# Substitutions in a minibinder against ribosomal protein bS6

The target is small ribosomal subunit protein bS6 from Caldisericota.

Target sequence: MSYYEMLYVVSSSLPDEERDNLIAKLRDFTEKNKGIIESENKWGLRSLAYPIKHQNKGYYVLTYLELPEKSVKDLKYFFKVNEGFLRSMILKKEKKPTIVAPEVKNKQEVEGNV

Starting binder sequence: NVADDFDPNEFELILDLSELDTKEGQKYAGLRLLYHMLAPPPAEVLNRLLRKIEASKEPLSIAKAMELIFEALEEVAAQ

Backbone model:
């Protein structure tokens, strides 16, 4: 079992329901391969650096997961055969990522607005 | 040459943590990611990315690299 950071891009031309189905399909694939999705961060629609399939936006999802190393090739195939995925980027990590709580900057808030 | 490593038909980019041990490795990985997203990237975006990676105090991750890429893109677009 290895740890991975993965960012993938889903077509912006898909209805929200179909996009969510693809994301769920990836989750199901991961679980069927005895993997674990540690977190799933939907970054949402972002401009593409250049058009991919005539689209200038994509839906970005950042995922931290555990997956058997032998299953990485099956994951590559999964992205290849599911047309709604435009790009994927995978970084193998040696240990489970530490979640760092965001720093809260209370000094800058507008408290007198109420 | 990072441009020679680019394949416009490559759907997936897999990086190994060992590539991120040095600033040189981090820059190479960041450029591979940039070329994976852009083909070819504008020179100013590329140069801004390299400077941002050099200045970063934390190890490069996909999340961090994409943050730096988006910053560079937005800065160039704002000119």
């Amino acid at each position: 079992m290895s740890y991975y950071e993965m960012l993938y891009v889903v077509s912006s031309s898909l209805p929200d329901e179909e996009r969510d189905n693809l994301i769920a399909k990836l989750r199901d694939f991961t679980e069927k391969n005895k993997g674990i999705i540690e977190s799933e961060n939907k970054w949402g629609l972002r401009s593409l650096a250049y058009p991919i399939k005539h689209q200038n936006k994509g839906y970005y999802v950042l995922t931290y997961l555990e997956l058997p190393e032998k299953s990485v090739k099956d994951l590559k195939y999964f992205f290849k055969v599911n047309e709604g995925f435009l790009r994927s980027m995978i970084l193998k990590k040696e240990k489970k990522p530490t979640i760092v709580a965001p720093e809260v900057k209370n000094k800058q808030e507008v408290e007198g607005n109420v | 040459n990072v441009a020679d490593d680019f394949d416009p038909n490559e759907f997936e980019l897999i990086l190994d943590l060992s590539e991120l041990d040095t600033k040189e490795g981090q820059k190479y990985a960041g450029l591979r990611l940039l070329y994976h997203m852009l083909a070819p990237p504008p020179a100013e975006v590329l140069n801004r990315l390299l400077r941002k990676i050099e200045a970063s105090k934390e190890p490069l991750s996909i999340a961090k690299a994409m943050e730096l890429i988006f910053e560079a893109l937005e800065e160039v677009a704002a000119q």

All structures and binding outcomes here are computed predictions, not measurements.

## 1. Leu17Glu

Leu17Glu, in the binder's first helix, comes out far ahead in the prediction. The leucine only rests against target Glu94. Glutamate forms a salt bridge with target Lys93, hydrogen-bonds to the Glu94 backbone and pairs its own backbone with that of Lys92. These bonds apparently outweigh the repulsion from Glu94, which also lies near binder Asp16. This variant becomes the parent.

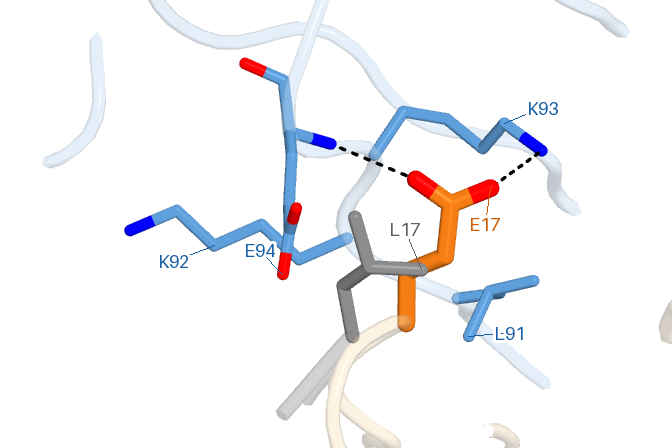
Leu17Glu beside target Lys92, Lys93 and Glu94, with the old side chain gray, the new one orange and target residues blue. The close-ups each come from a single predicted structure, whose polar contacts are dashed; only those that persist from model to model count as bonds in the text.

## 2. Glu17Lys

Glu17Lys is a predicted loss, so glutamate stays. Lysine keeps the backbone hydrogen bond to target Lys92 and removes the repulsion with Glu94. However, it replaces the salt bridge to Lys93 with neighboring positive charges, probably the costlier change.

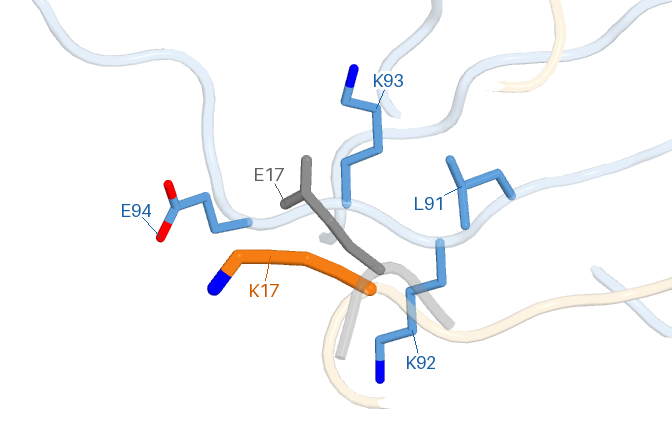
Glu17Lys with target residues Leu91 through Glu94.

## 3. Glu17Asp and Glu67Val

Together, Glu17Asp and Glu67Val fall behind in the prediction and are dropped. Aspartate still bridges to target Lys93 but loses the hydrogen bond to the Glu94 backbone, perhaps because it is shorter. In the binder's fourth helix, Val67 touches target Pro102, whereas glutamate has no consistent partner. Either substitution could be responsible.

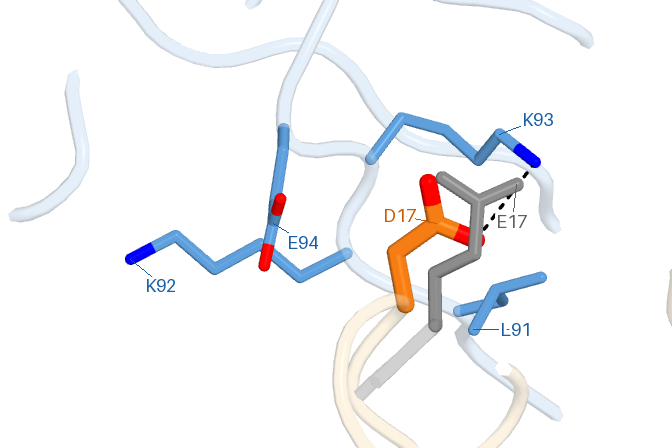
Glu17Asp near target Lys93 and Glu94.

## 4. Pro8Arg and Glu12Gln

Pro8Arg with Glu12Gln leaves the prediction about level, and the parent stands. The binder's loop loses the backbone hydrogen bond from Pro8 to target Arg87. On the binder's strand, Gln12 stays against target Lys76, trades Phe79 for Ile90 and hydrogen-bonds to Ser88. The effects may cancel, or both may be small.

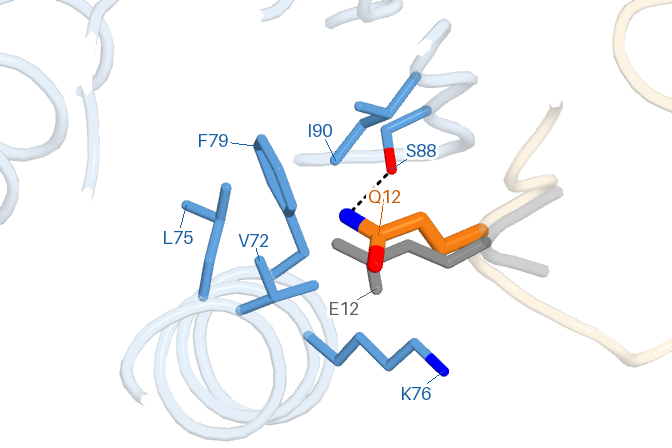
Glu12Gln among target Lys76, Phe79, Ser88 and Ile90.

## 5. Ile62Trp

Ile62Trp brings a large predicted loss and is discarded. In the binder's fourth helix, Ile62 nestles among target Glu5, Leu7, Met89, Ile90 and Leu91, with its backbone hydrogen-bonded to Glu5. Tryptophan keeps all these partners, so they alone do not explain the result. Its bulk may shift the helices, since binder Leu38 leaves target Ala49 while binder Met66 reaches target Tyr60.

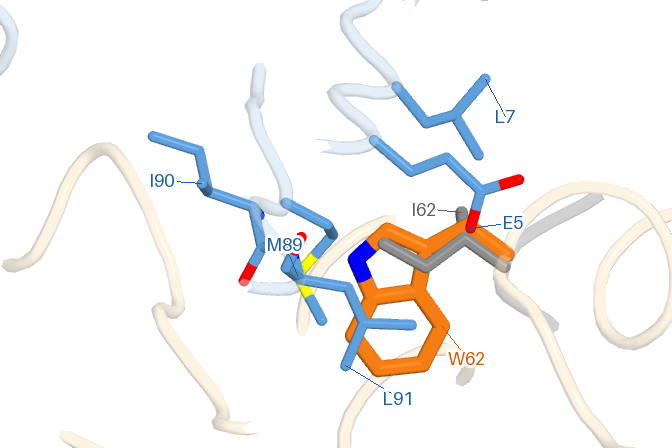
Ile62Trp with target Glu5, Leu7, Met89, Ile90 and Leu91.

## 6. Ile62Glu

With Ile62Glu, the design comes out far behind in the prediction, and isoleucine stays. The binder can no longer be placed reliably, so there are no new contacts to read. Burying a carboxylate in a largely hydrophobic pocket, next to the target's acidic Glu5, is likely to be expensive.

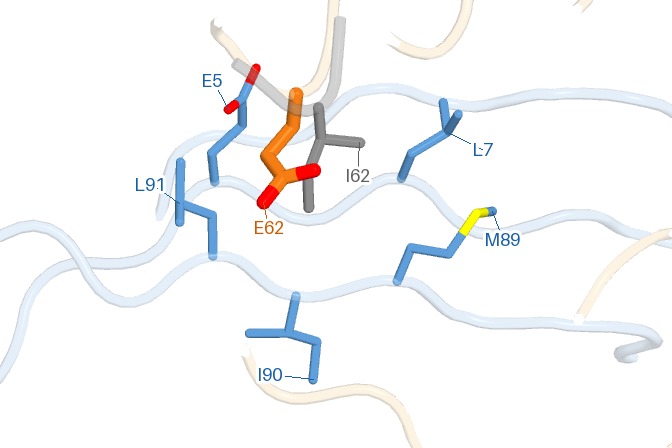
Ile62Glu laid onto the parent's pose, near target Glu5, Leu7 and Met89.

## 7. Glu67Met

Glu67Met makes little predicted difference and is not kept. Methionine reaches target Trp43 from a position where glutamate makes no lasting contact. Binder Met66 already lies against that ring, so another nonpolar neighbor may add little.

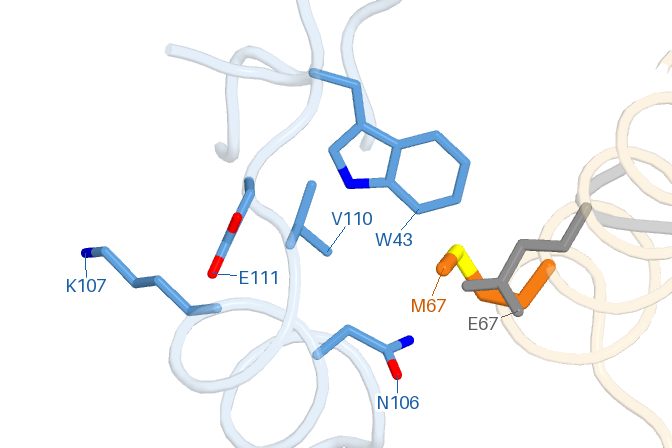
Glu67Met beside target Trp43.

## 8. Leu33Phe and Ile62Glu

Combining Leu33Phe with Ile62Glu gives a large predicted loss, and neither is retained. In the parent, Leu33 of the second helix and Ile62 both touch target Met89; the variant has no dependable docking arrangement. Ile62Glu is similarly damaging alone, so we learn only that phenylalanine does not rescue it.

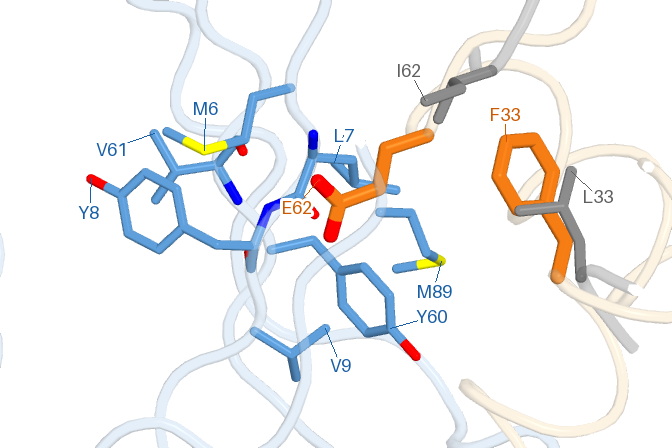
Leu33Phe and Ile62Glu overlaid on the parent's pose, with target Leu7, Tyr60 and Met89.

## 9. Phe6Tyr and Ile62Phe

The variant carrying Phe6Tyr and Ile62Phe lands far behind in the prediction and is set aside. Its position on the target is uncertain. The parent's loop residue Phe6 only grazes target Tyr50, so I suspect the aromatic ring at 62, as with tryptophan, although the pair does not isolate it.

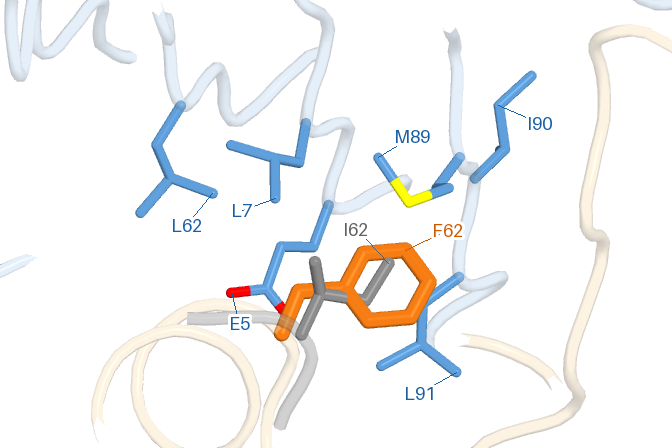
Ile62Phe among target Glu5, Leu7, Leu62 and Met89.

## 10. Leu33Met

Leu33Met yields a predicted gain and is carried forward. Both side chains lean on target Met89, but flexible, unbranched methionine may let its surroundings settle better. Binder Leu13 now also meets Met89, and the backbone of binder Glu10 bonds to target Arg87. Some packing is lost, including binder Phe70 against target Tyr60, so the explanation is tentative.

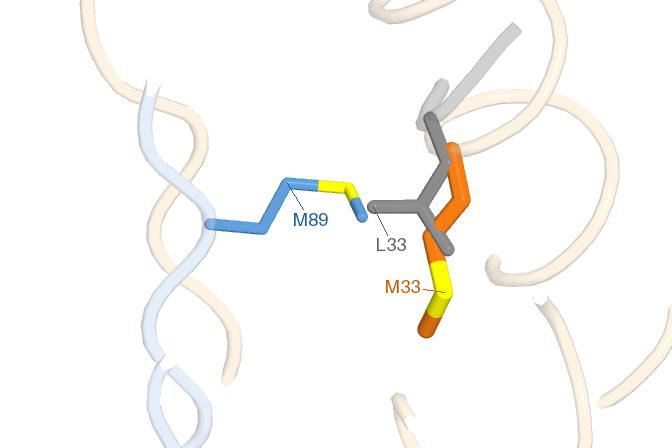
Leu33Met against target Met89.

## 11. Glu10Arg and Met37Gln

A large predicted loss follows from Glu10Arg with Met37Gln, and the parent is unchanged. The variant cannot be docked with confidence. The parent's Glu10 bonds to target Arg87 through its backbone, which arginine could also do, while Met37 in the second helix lies against target Tyr60 and Met89. A polar amide on that hydrophobic patch is the likelier cause, though it is not tested alone.

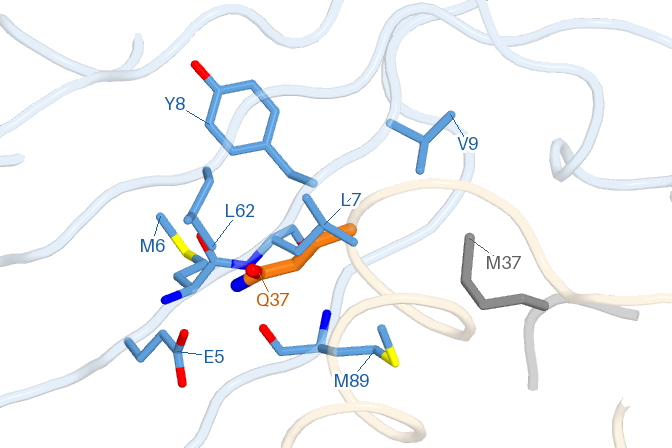
Met37Gln placed on the parent's pose, near target Leu7, Val9 and Met89.

## 12. Ile62Ala

Ile62Ala also drops far behind in the prediction and is rejected. No trustworthy pose emerges. A methyl group presumably leaves empty the space that isoleucine fills between target Leu7, Met89 and Leu91. With smaller, larger and charged replacements all losing, this pocket seems to select for shape as well as hydrophobicity.

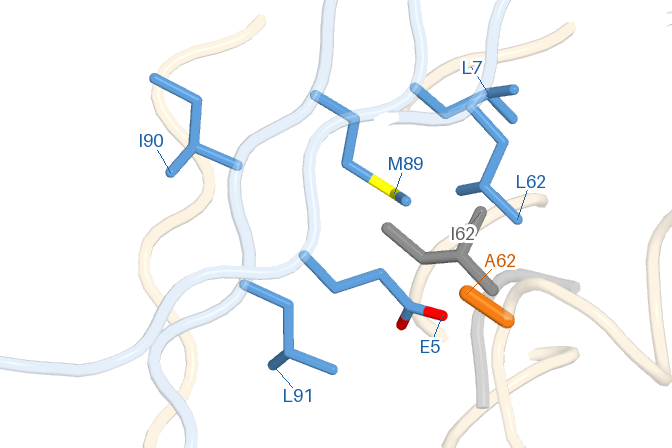
Ile62Ala with target Leu7, Met89 and Leu91.

## 13. Asn9Glu

Asn9Glu comes out behind in the prediction, so asparagine remains. Neither residue at this loop position holds a contact with the target, suggesting an indirect effect. Binder Pro8 loses its backbone bond to target Arg87 and binder Ala63 leaves target Leu62, although binder Ile14 regains target Ile90.

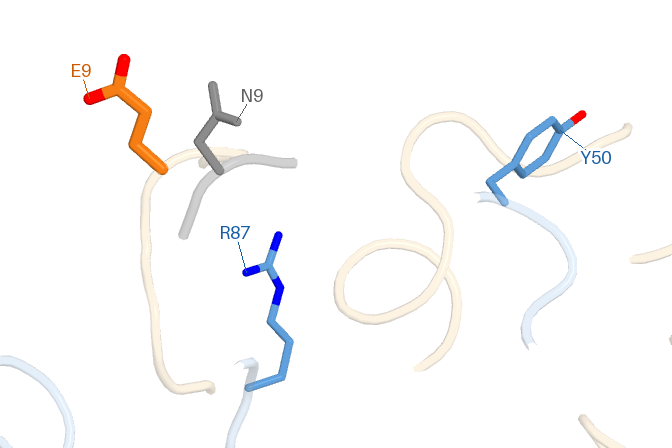
Asn9Glu with target Tyr50 and Arg87.

## 14. Glu12Thr and Leu38Phe

Glu12Thr and Leu38Phe move ahead in the prediction, and both join the parent. Threonine, a good strand former, keeps the contact with target Lys76, adds Ile90 and hydrogen-bonds to Ser88. In the second helix, Phe38 packs against target Leu48, which leucine only brushes.

The binder's loop rearranges too: Glu10 exchanges its bond to target Arg87 for a salt bridge with Lys76, and binder Phe11 leaves target Phe79 and Phe85. Neither substitution earns sole credit, especially as Gln12 makes similar contacts in variant 4 without a gain.

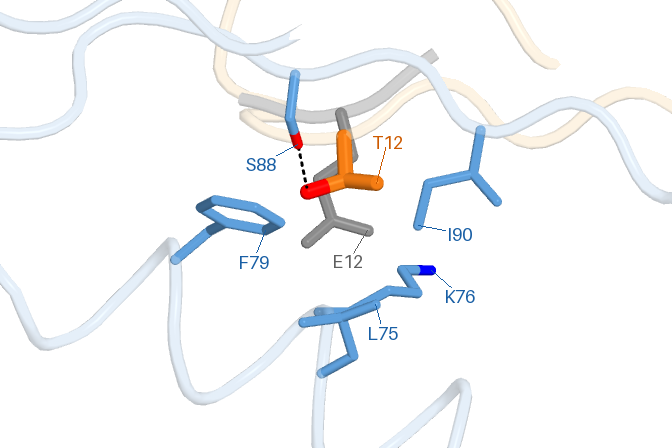
Glu12Thr beside target Lys76, Ser88 and Ile90.

## 15. Leu68Ala

The prediction hardly moves with Leu68Ala, which is not adopted. Neither side chain engages the target from this fourth-helix position, and alanine suits a helix well, so the tolerance makes sense.

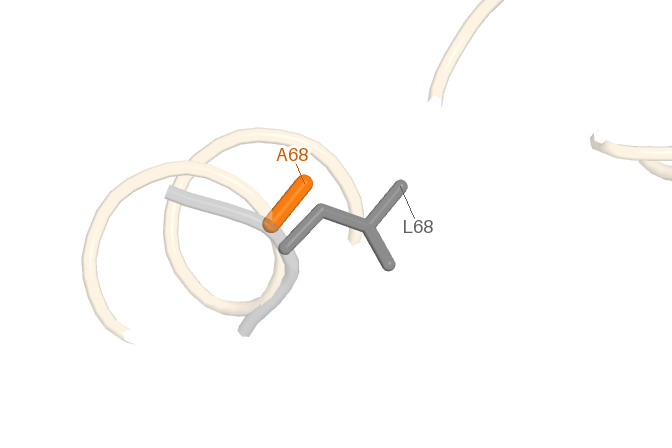
Leu68Ala, with no target residue close enough to draw.

## 16. Glu17His

Glu17His roughly ties with the parent in the prediction, and glutamate is retained. Histidine gives up the salt bridge to target Lys93 and the hydrogen bond to Glu94, but keeps the backbone pairing with Lys92 and lies along all three. Repulsion between the binder's acidic residues and target Glu94 also eases. The salt bridge therefore looks replaceable when other interactions compensate.

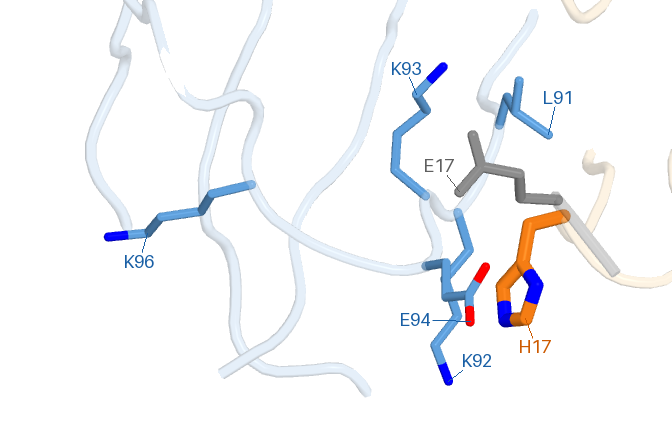
Glu17His alongside target Lys92, Lys93 and Glu94.

## 17. Phe11Lys and Ala39Gly

Phe11Lys plus Ala39Gly, both in binder loops, produces a predicted gain and becomes the parent. Phe11 rests on target Lys80, whereas lysine hydrogen-bonds to the backbones of target Phe79 and Phe85, whose carbonyls suit its amino group. The main-chain pairing with target Ser88 survives. Position 39 has no stable contact before or after, but glycine's flexibility could contribute.

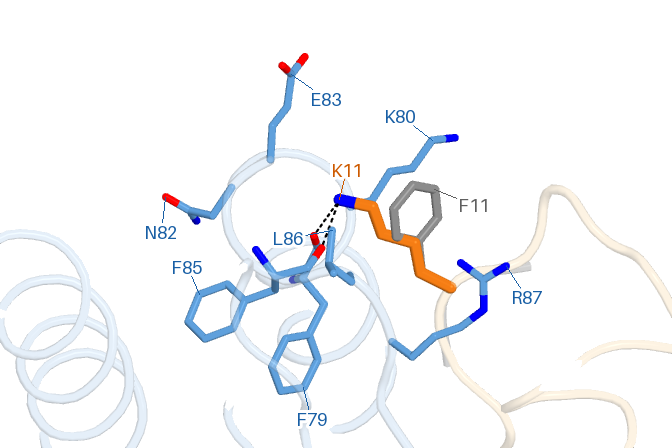
Phe11Lys near target Phe79, Lys80 and Phe85.

## 18. Lys11Met and Ala77Glu

Lys11Met with Ala77Glu comes out about even in the prediction, and neither is taken up. Methionine replaces lysine's side-chain hydrogen bonds with packing against target Phe79, Lys80, Phe85 and Leu86, possibly a fair exchange. Position 77, in the binder's fourth helix, stays peripheral, skimming target Ala49 instead of Tyr50.

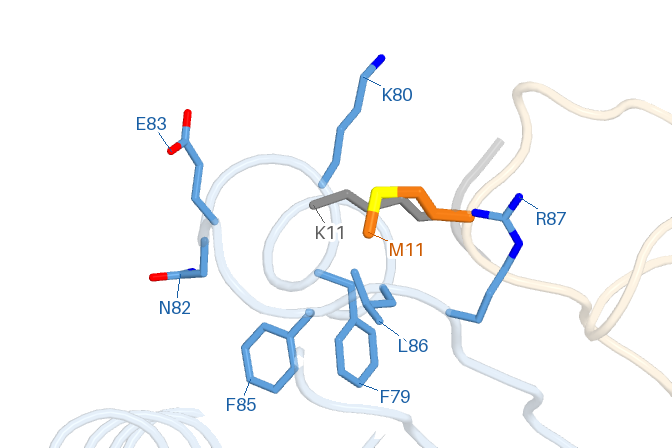
Lys11Met among target Phe79, Lys80, Phe85 and Leu86.

## The final design and what the target wants

The best design is variant 17, far ahead of the start in the prediction and with a confidently modelled interface. It carries Phe11Lys, Glu12Thr, Leu17Glu, Leu33Met, Leu38Phe and Ala39Gly.

Final binder sequence: NVADDFDPNEKTLILDESELDTKEGQKYAGLRMLYHMFGPPPAEVLNRLLRKIEASKEPLSIAKAMELIFEALEEVAAQ

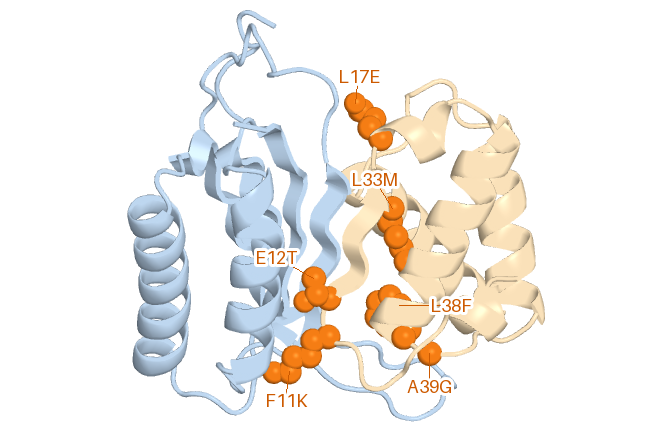
The final complex, with the target pale blue, the binder pale orange and side chains that differ from the start as orange spheres.

The predictions favor a binder whose residues 11, 13, 15 and 17 pair backbone to backbone with target Ser88, Ile90 and Lys92. At binder position 17, glutamate does better than leucine or lysine, and histidine does about as well. Lysine or methionine appears acceptable at 11, and threonine at 12, though each is tested only alongside another substitution.

Beside this strand, the predictions favor hydrophobic cover around target Leu7 and Met89: isoleucine at binder position 62, methionine at 33 and probably methionine at 37. Binder Phe38, Met66 and Phe70 extend that cover toward target Trp43 and Leu48, while the single substitutions at binder positions 67 and 68 change little.

Above all, the predictions argue against a bulky, tiny or acidic side chain at 62. They also disfavor lysine at 17, glutamate at 9 and, less certainly, a polar residue at 37.